Tuning an antibody against a bacterial DNA-binding protein

The starting design was an antibody Fv modelled against a bacterial DNA-binding protein, with its VH CDR3 loop at the centre of the interface. Every structure and binding outcome here was computed, not measured.

Target: MADTAKISDLLEALDRLSPRIPVQIDLWSVREIAAYLKRSDAVVRDRIVAIPDFPPAIRLPTASGIGRGQPLWKARDVIAWAENYQERD

Starting design: VH: QVQLQQPGAELVKPGASVKLSCKASGYNINTYFMHWVKQRPGRGLEWIGRIFLRLGYTKYNEKFKSKATLTVDKPSSTAYMQLSSLTSEDSAVYYCARDELFSEFIMDYWGQGTTVTVSS VL: QAVVTQESALTTSPGETVTLTCRSSTGAITNSNLVNWVQEKPDHLFTGLIGGVSNRLPGVPARFSGSLIGNKAALTITGAQTEDEAIYFCALFLNETVVFGGGTKLTVL

In silico complex, binder last:
């Protein structure tokens, strides 16, 4: 019979395969920002990240060394930016 | 009820300036841009520019960059467009239209427009 | 400067399906252009219909639908009605600016 110990072992193995990055040091792509804001990738990529008060992007070199990678943003900066839109009671 | 209130008409002389208003009510303006659009008979619609109502950031169509100046008075929830050095080419209907930053709808609600007539 | 082209006029009949199109001189229209469709009725009455290519604004009848077809954006009216007689503009978001099409006059006879 499958028991709680075997399920727990599987969950631990899956967790070790999925690195946990604290949000304070994480970098987010457009996809992660869109998931966080609950908006489409298009709205984030073409509108939200373009406004002047949005945090600046980071572009790491590609693994090939040719060109620059896709833009990334510090997750903590995006969260702080979004919290500026919290409504008052 | 969302409203974008614009004066119906403005009669102005060539060479003068005019300041058009668009008073927003019935919604929270802090996540919205206000766009300005020009319509001349038989000429379709021309986008002039937009202003982010929360922070005052502007973006202009290059064609209008020396003609139009967009501002906002947040306490009154009123967007303004000043048109300078008026000529007959500026005679048109001018609309404001709102646009939420987080939305896929660029211009979901429009004012009724202000008819500007430039004549000597 | 980008040019956005629409049919200048189309005629349809009540109950028929009609499709209006919108094409950009800069290339294929994509979801990044956040295509909007607006309706102009007499005395300068502008109402938004569709945004983000295919999303209807609240209160817009279900007979209006938006899509991408090939390189163009399309507005389809399934079962056109006489009150749909109007001018229809597409608007494209391009590099933080907005570009309007020339407008299509739809006649419903």
């Amino acid at each position: 019979m499958a028991d709680t110990a075997k399920i727990s072992d599987l969950l631990e193995a899956l967790d070790r395969l999925s690195p946990r990055i604290p949000v304070q040091i994480d970098l987010w792509s457009v996809r992660e920002i869109a998931a966080y804001l609950k908006r489409s990738d298009a709205v984030v990529r073409d509108r939200i990240v373009a406004i002047p008060d949005f945090p600046p992007a980071i572009r790491l070199p590609t693994a090939s060394g040719i060109g620059r990678g896709q833009p990334l943003w510090k997750a903590r900066d995006v969260i702080a930016w979004a919290e500026n839109y919290q409504e008052r009671d | 009820q969302v409203q974008l209130q614009q004066p119906g008409a403005e009669l102005v002389k060539p060479g003068a300036s005019v300041k058009l208003s668009c008073k927003a009510s019935g919604y929270n303006i802090n996540t919205y841009f206000m766009h300005w659009v020009k319509q001349r008979p038989g000429r379709g619609l021309e986008w002039i520019g937009r202003i982010f109502l929360r922070l005052g950031y502007t973006k202009y169509n290059e064609k209008f960059k020396s003609k139009a100046t967009l501002t906002v008075d947040k306490p009154s929830s009123t967007a303004y467009m000043q048109l300078s050095s008026l000529t007959s080419e500026d005679s048109a209907v001018y609309y404001c239209a709102r646009d939420e930053l987080f939305s896929e709808f660029i211009m979901d609600y429009w004012g009724q427009g202000t008819t500007v007539t430039v004549s000597s | 400067q980008a040019v956005v082209t629409q049919e200048s006029a189309l005629t349809t009949s009540p109950g028929e399906t009609v499709t209006l199109t919108c094409r950009s001189s800069t290339g294929a229209i994509t979801n990044s252009n956040l295509v909007n469709w607006v309706q102009e009725k007499p005395d300068h009455l502008f109402t938004g219909l569709i945004g983000g290519v295919s999303n209807r604004l609240p209160g817009v009848p279900a007979r209006f639908s938006g899509s991408l077809i090939g390189n163009k954006a399309a507005l389809t009216i399934t079962g056109a009605q006489t009150e749909d007689e109007a001018i229809y503009f597409c608007a494209l978001f391009l590099n933080e600016t907005v570009v309007f099409g020339g407008g299509t006059k739809l006649t419903v006879l």

Residues are numbered sequentially along each chain. VH CDR3 lay against the target's Ile48, Ile51, Trp81 and Tyr85, and held target Arg47 through a salt bridge from VH Asp99 and backbone hydrogen bonds. VH CDR2 covered target Pro52, Asp53, Asn84 and Tyr85, while VL met the helix around target Asp46. Each design was built on, and compared with, the best so far, called the reference.

The first mutation, VH F102G, removed a ring that rested against target Arg39, Ile48, Trp81 and Tyr85. Predicted binding was diminished. Glycine kept the backbone hydrogen bond to Arg39 but none of the packing, probably leaving a hydrophobic patch uncovered.

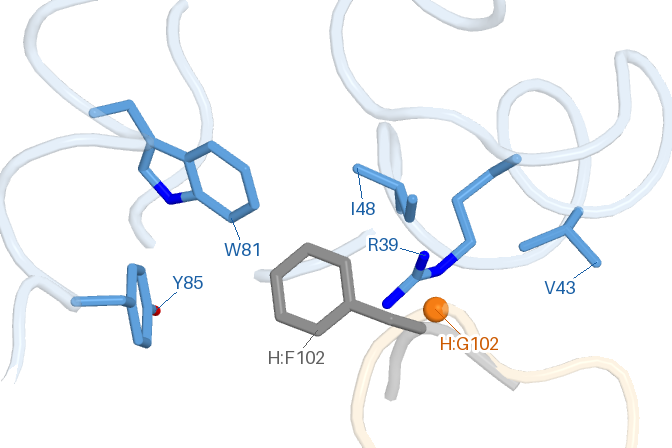
VH F102G near target Arg39, Ile48, Trp81 and Tyr85, with the old side chain gray, the new one orange and target residues blue. The close-ups each come from a single predicted structure, whose polar contacts are dashed; the text counts only contacts that most of the models share.

VH F102Y added a hydroxyl to that same ring. Once it was made, the binder was predicted to grip far more loosely than the reference. The complex could not be modelled reliably, so any explanation is tentative, but the patch may have no room or partner for a hydroxyl.

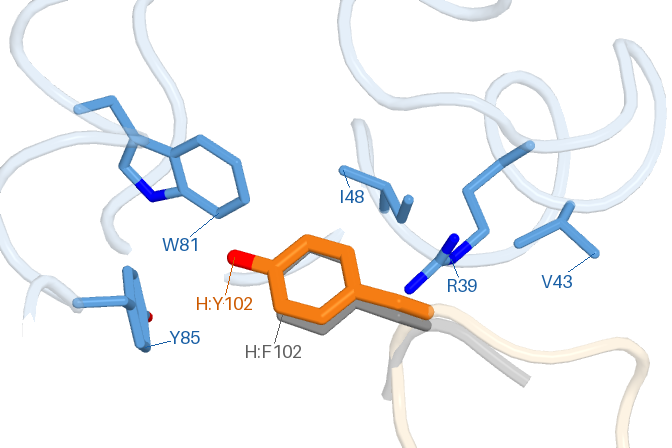
VH F102Y beside target Arg39, Ile48, Trp81 and Tyr85.

VH F52E replaced a phenylalanine touching target Tyr85. The predicted effect on binding was a reduction. Glutamate found no lasting contact, and VH Arg54 left target Asn84 for a salt bridge with target Asp53. A charged group was probably a poor substitute for a ring on this largely nonpolar surface.

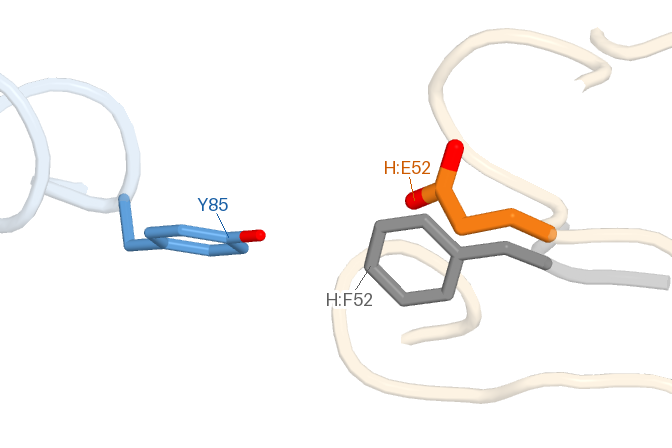
VH F52E with target Tyr85.

VH E104R reversed the charge of a residue that hydrogen-bonded to target Ser40 and leaned on Val43. The prediction placed it below the reference. Arginine only grazed Val43 and lost the hydrogen bond, suggesting that Ser40 favored an acceptor such as a carboxylate.

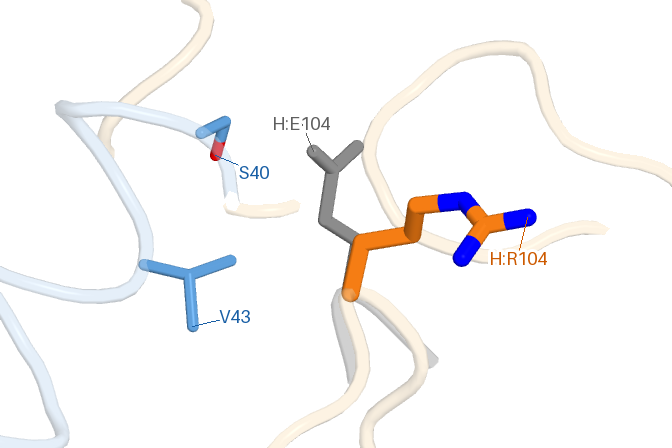
VH E104R with target Ser40 and Val43.

VL F93W enlarged a ring lying against target Asp46 and Arg47. With this mutation, predicted engagement was enhanced, and the design became the reference. Tryptophan kept both contacts and added a hydrogen bond to the Asp46 backbone, while VH Leu101 gained contact with Arg47. The indole NH, a donor that phenylalanine lacks, was a likely source of the gain.

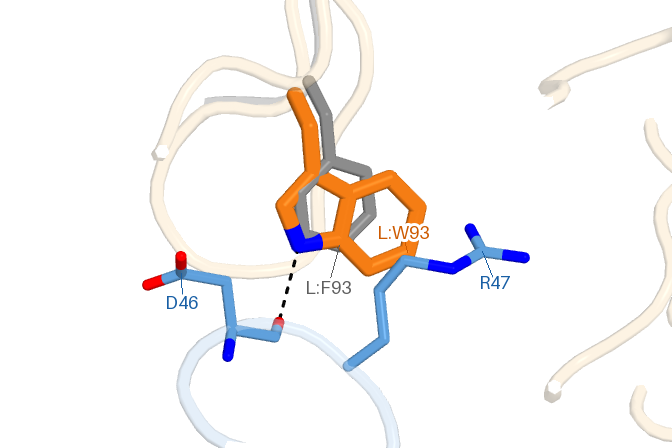
VL F93W against target Asp46 and Arg47.

VH L55I moved the branch point of a side chain touching target Asp53. Predicted binding was enhanced, making this the new reference. Isoleucine settled against target Pro52, and VH Arg54 formed a salt bridge with Asp53, although other CDR2 contacts with Asp53, Asn84 and Tyr85 disappeared. Proline was plausibly a better neighbor than aspartate for a hydrocarbon side chain.

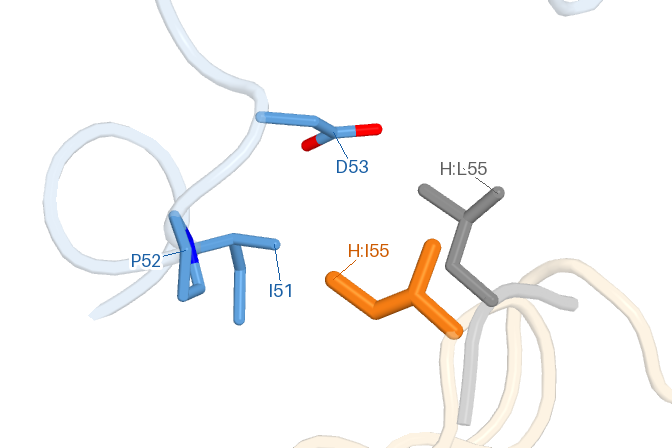
VH L55I near target Ile51, Pro52 and Asp53.

VH F102Q put an amide in place of the ring contacting target Ile48, Trp81 and Tyr85. The binder was expected to hold on far more loosely than the reference. Glutamine added a hydrogen bond to target Arg39 and still reached Ile48, but lost both aromatic partners. Like tyrosine, it brought a polar group to a nonpolar patch, which may be costlier than the gap left by glycine.

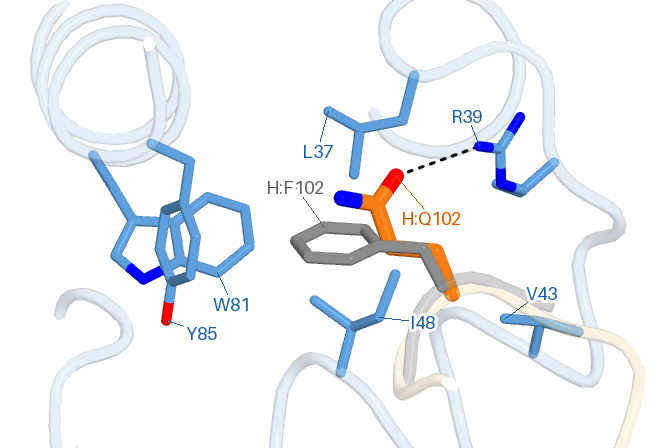
VH F102Q among target Arg39, Ile48, Trp81 and Tyr85.

The next design paired VH I29S with VL E96Q. VH Ile29 had no stable target contact, and VL Glu96 touched target Ala50. The computed effect was a reduction in binding. Gln96 kept Ala50 and gained a hydrogen bond to the target's Asp46 backbone, while Ser29 stayed out of the interface. These contacts did not explain the loss; Ile29 may have supported its own loop, but the mutations were not tested separately.

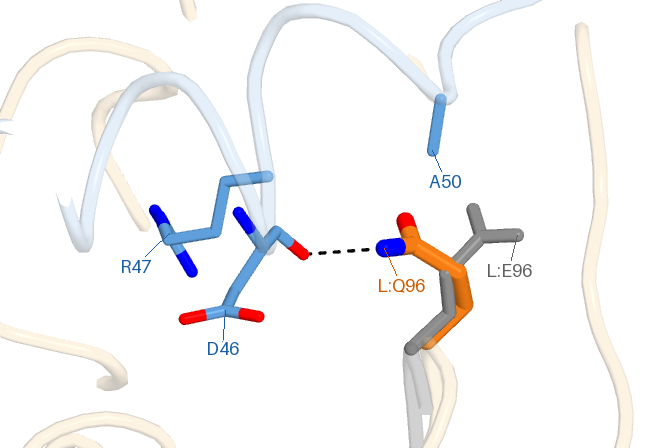
VL E96Q with target Asp46, Arg47 and Ala50.

VH I55L and VH E100D came together, changing the isoleucine on target Pro52 and a glutamate whose backbone bonded to target Arg47. Modelling placed the pair far below the reference. Leu55 returned to target Asp53 and Asp100 kept the backbone bond, but VH Phe33 and Tyr57 lost target Ile51, and VH Leu101 lost its backbone bond to Arg47. Undoing the earlier gain probably contributed, though the share due to E100D was unknown.

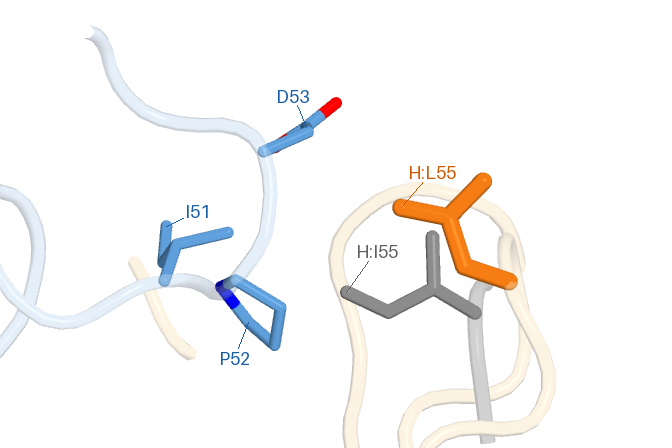
VH I55L near target Ile51, Pro52 and Asp53.

VH L101F altered a leucine nestled among target Arg47, Ile48 and Ile51. With phenylalanine there, predicted engagement was greatly impaired. The ring kept the backbone bond to Arg47 and reached target Trp81, but no longer lay against Arg47. A larger, flatter group probably fitted this spot poorly, despite being hydrophobic.

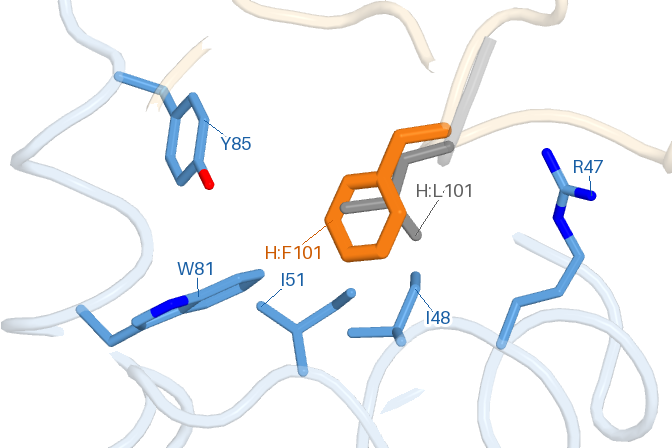
VH L101F among target Arg47, Ile48, Ile51 and Trp81.

VH F105V and VL L34A shortened two side chains at once. VH Phe105 had brushed target Arg47, and VL Leu34 had rested on target Ala42 and Arg47. Predicted binding was diminished. Neither replacement kept a stable contact, and VL Trp93 lost its packing against target Asp46. Thinner cover around Arg47 was a plausible cause, though neither mutation could be singled out.

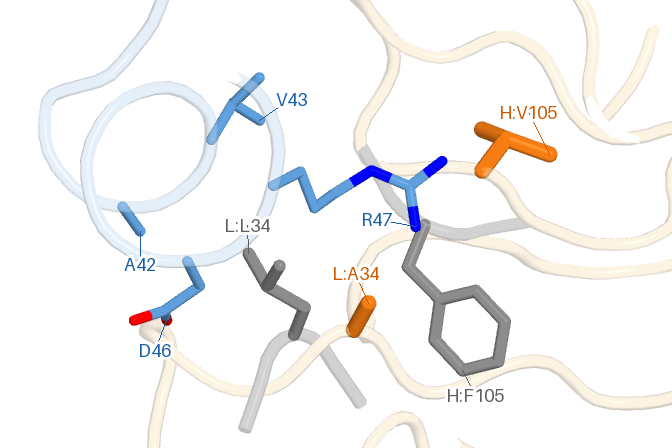
VL L34A and VH F105V near target Ala42, Asp46 and Arg47.

VL V35I was then combined with VL E96Q. VL Val35 lay outside the interface, and VL Glu96 touched target Ala50. The binder was predicted to grip more tightly, and both mutations entered the reference. Gln96 again bonded to the target's Asp46 backbone, as an amide donor can. Ile35 made no stable contact, but VL Leu34 reached target Val43, and VL Ser32 traded its bonds to target Arg45 and Asp46 for a backbone bond to Arg45. Ile35 may have adjusted that loop, but credit could not be divided, and E96Q had also appeared in a losing pair.

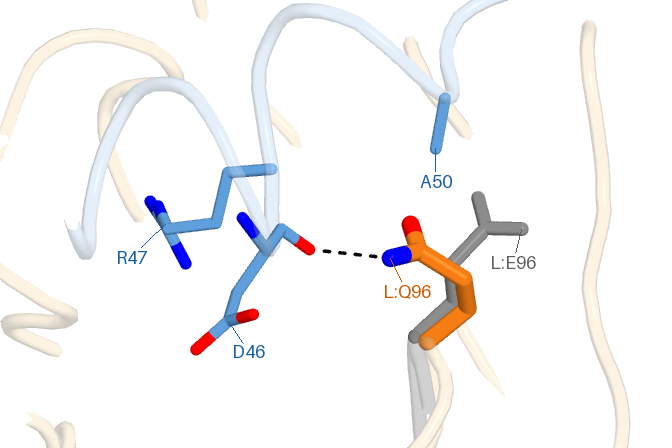
VL E96Q beside target Asp46, Arg47 and Ala50.

VH R54W replaced an arginine that formed a salt bridge with target Asp53 and touched Tyr85. The predicted effect was a reduction in binding. Tryptophan lay against target Asn84 and Tyr85, without the salt bridge. Its rigid bulk may have been awkward at this partly polar edge.

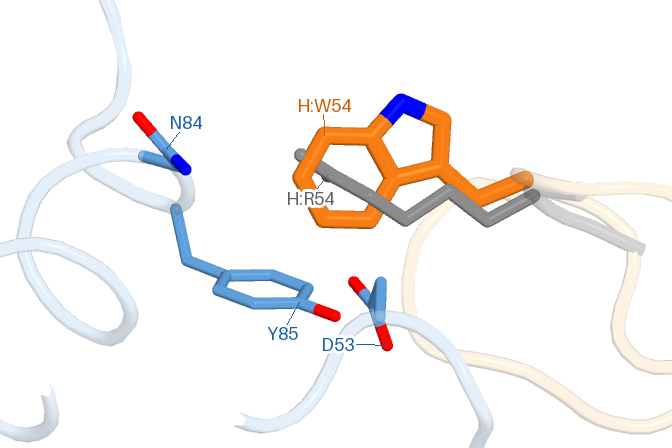
VH R54W with target Asp53, Asn84 and Tyr85.

VH Y57E and VH D99E changed a tyrosine covering target Ile51 and Pro52 and the aspartate paired with target Arg47. The prediction put this design far below the reference. Glu99 retained the salt bridge, while Glu57 kept Pro52 but lost Ile51. Either a charge on nonpolar surface or a longer acid crowding Arg47 could have been responsible.

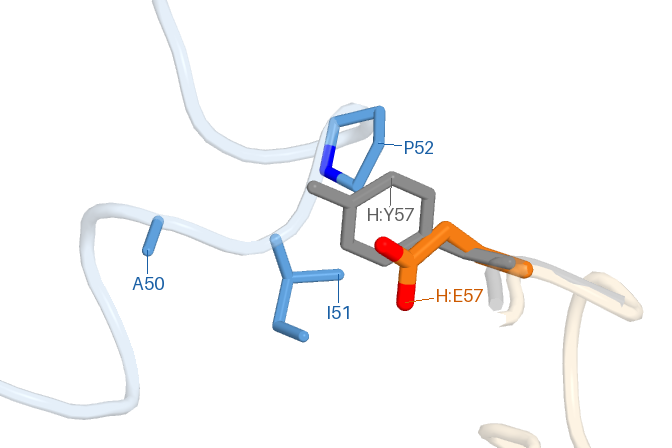
VH Y57E near target Ala50, Ile51 and Pro52.

VH R54H offered a smaller ring in place of the arginine contacting target Asp53 and Tyr85. Predicted engagement was about preserved, and the reference stayed as it was. Histidine only skimmed both residues. The salt bridge therefore seemed dispensable, pointing to size or shape as tryptophan's problem.

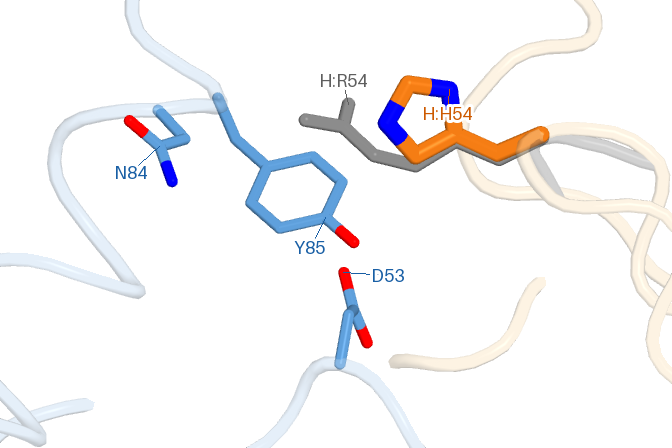
VH R54H with target Asp53, Asn84 and Tyr85.

VL W93V removed the indole that lay against target Asp46 and Arg47 and bonded to the Asp46 backbone. Predicted binding was greatly diminished. Valine made no lasting contact, and VL Gln96 lost its own bond to Asp46. The large ring probably both covered the helix and helped position its neighbor.

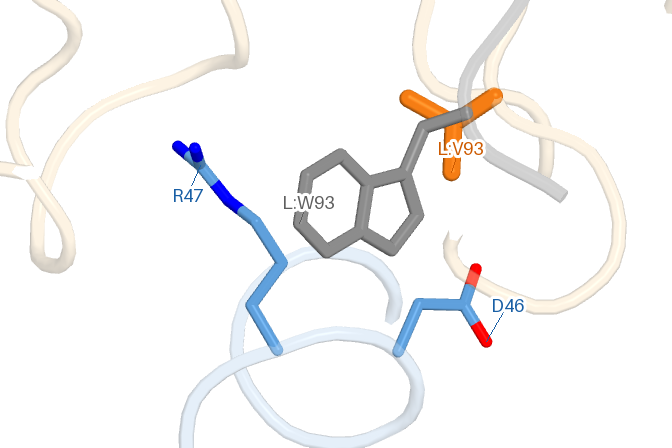
VL W93V near target Asp46 and Arg47.

VH L101S swapped the leucine among target Arg47, Ile48 and Ile51 for a small polar residue. The binder was expected to grip more loosely than the reference. Serine made only glancing contact with them and lost the backbone bond to Arg47. Together with the phenylalanine result, this suggested a site sized for leucine.

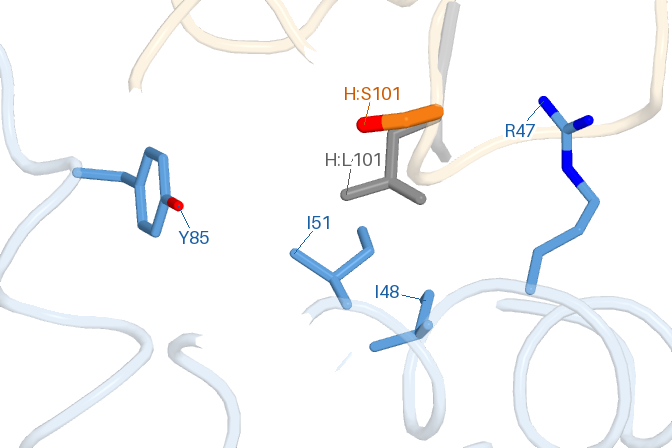
VH L101S among target Arg47, Ile48 and Ile51.

The best design overall carried VH L55I with VL V35I, F93W and E96Q. It was predicted to bind far better than the starting design, with a confidently modelled interface.

Final design: VH: QVQLQQPGAELVKPGASVKLSCKASGYNINTYFMHWVKQRPGRGLEWIGRIFLRIGYTKYNEKFKSKATLTVDKPSSTAYMQLSSLTSEDSAVYYCARDELFSEFIMDYWGQGTTVTVSS VL: QAVVTQESALTTSPGETVTLTCRSSTGAITNSNLINWVQEKPDHLFTGLIGGVSNRLPGVPARFSGSLIGNKAALTITGAQTEDEAIYFCALWLNQTVVFGGGTKLTVL

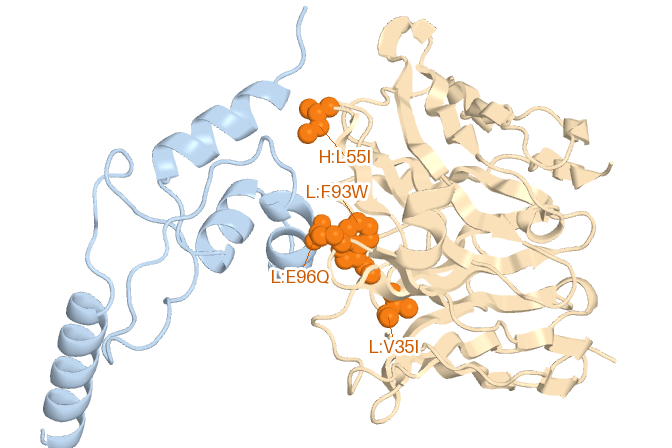
The final complex, with the target pale blue, the binder pale orange and side chains that differ from the start as orange spheres.

For this target, the predictions favored closely fitted nonpolar side chains over Ile48, Ile51, Trp81 and Tyr85: leucine at VH 101 and phenylalanine at VH 102, flanked by VH Phe52 and by VH Ile55 near target Pro52. At target Asp46 and Arg47 they favored tryptophan at VL 93, which supplied both a broad ring and a donor to the backbone, and at target Ser40 they favored VH Glu104. VH Asp99, Tyr57 and Glu100, and VL Leu34, Ile35 and Gln96, belonged to the best design but were only tested in pairs. VH 54 accepted arginine or histidine, though tryptophan fared worse. The predictions argued against polar groups or gaps at VH 101 and 102, extra bulk at VH 101, an acid at VH 52, a positive charge at VH 104 and a small side chain at VL 93.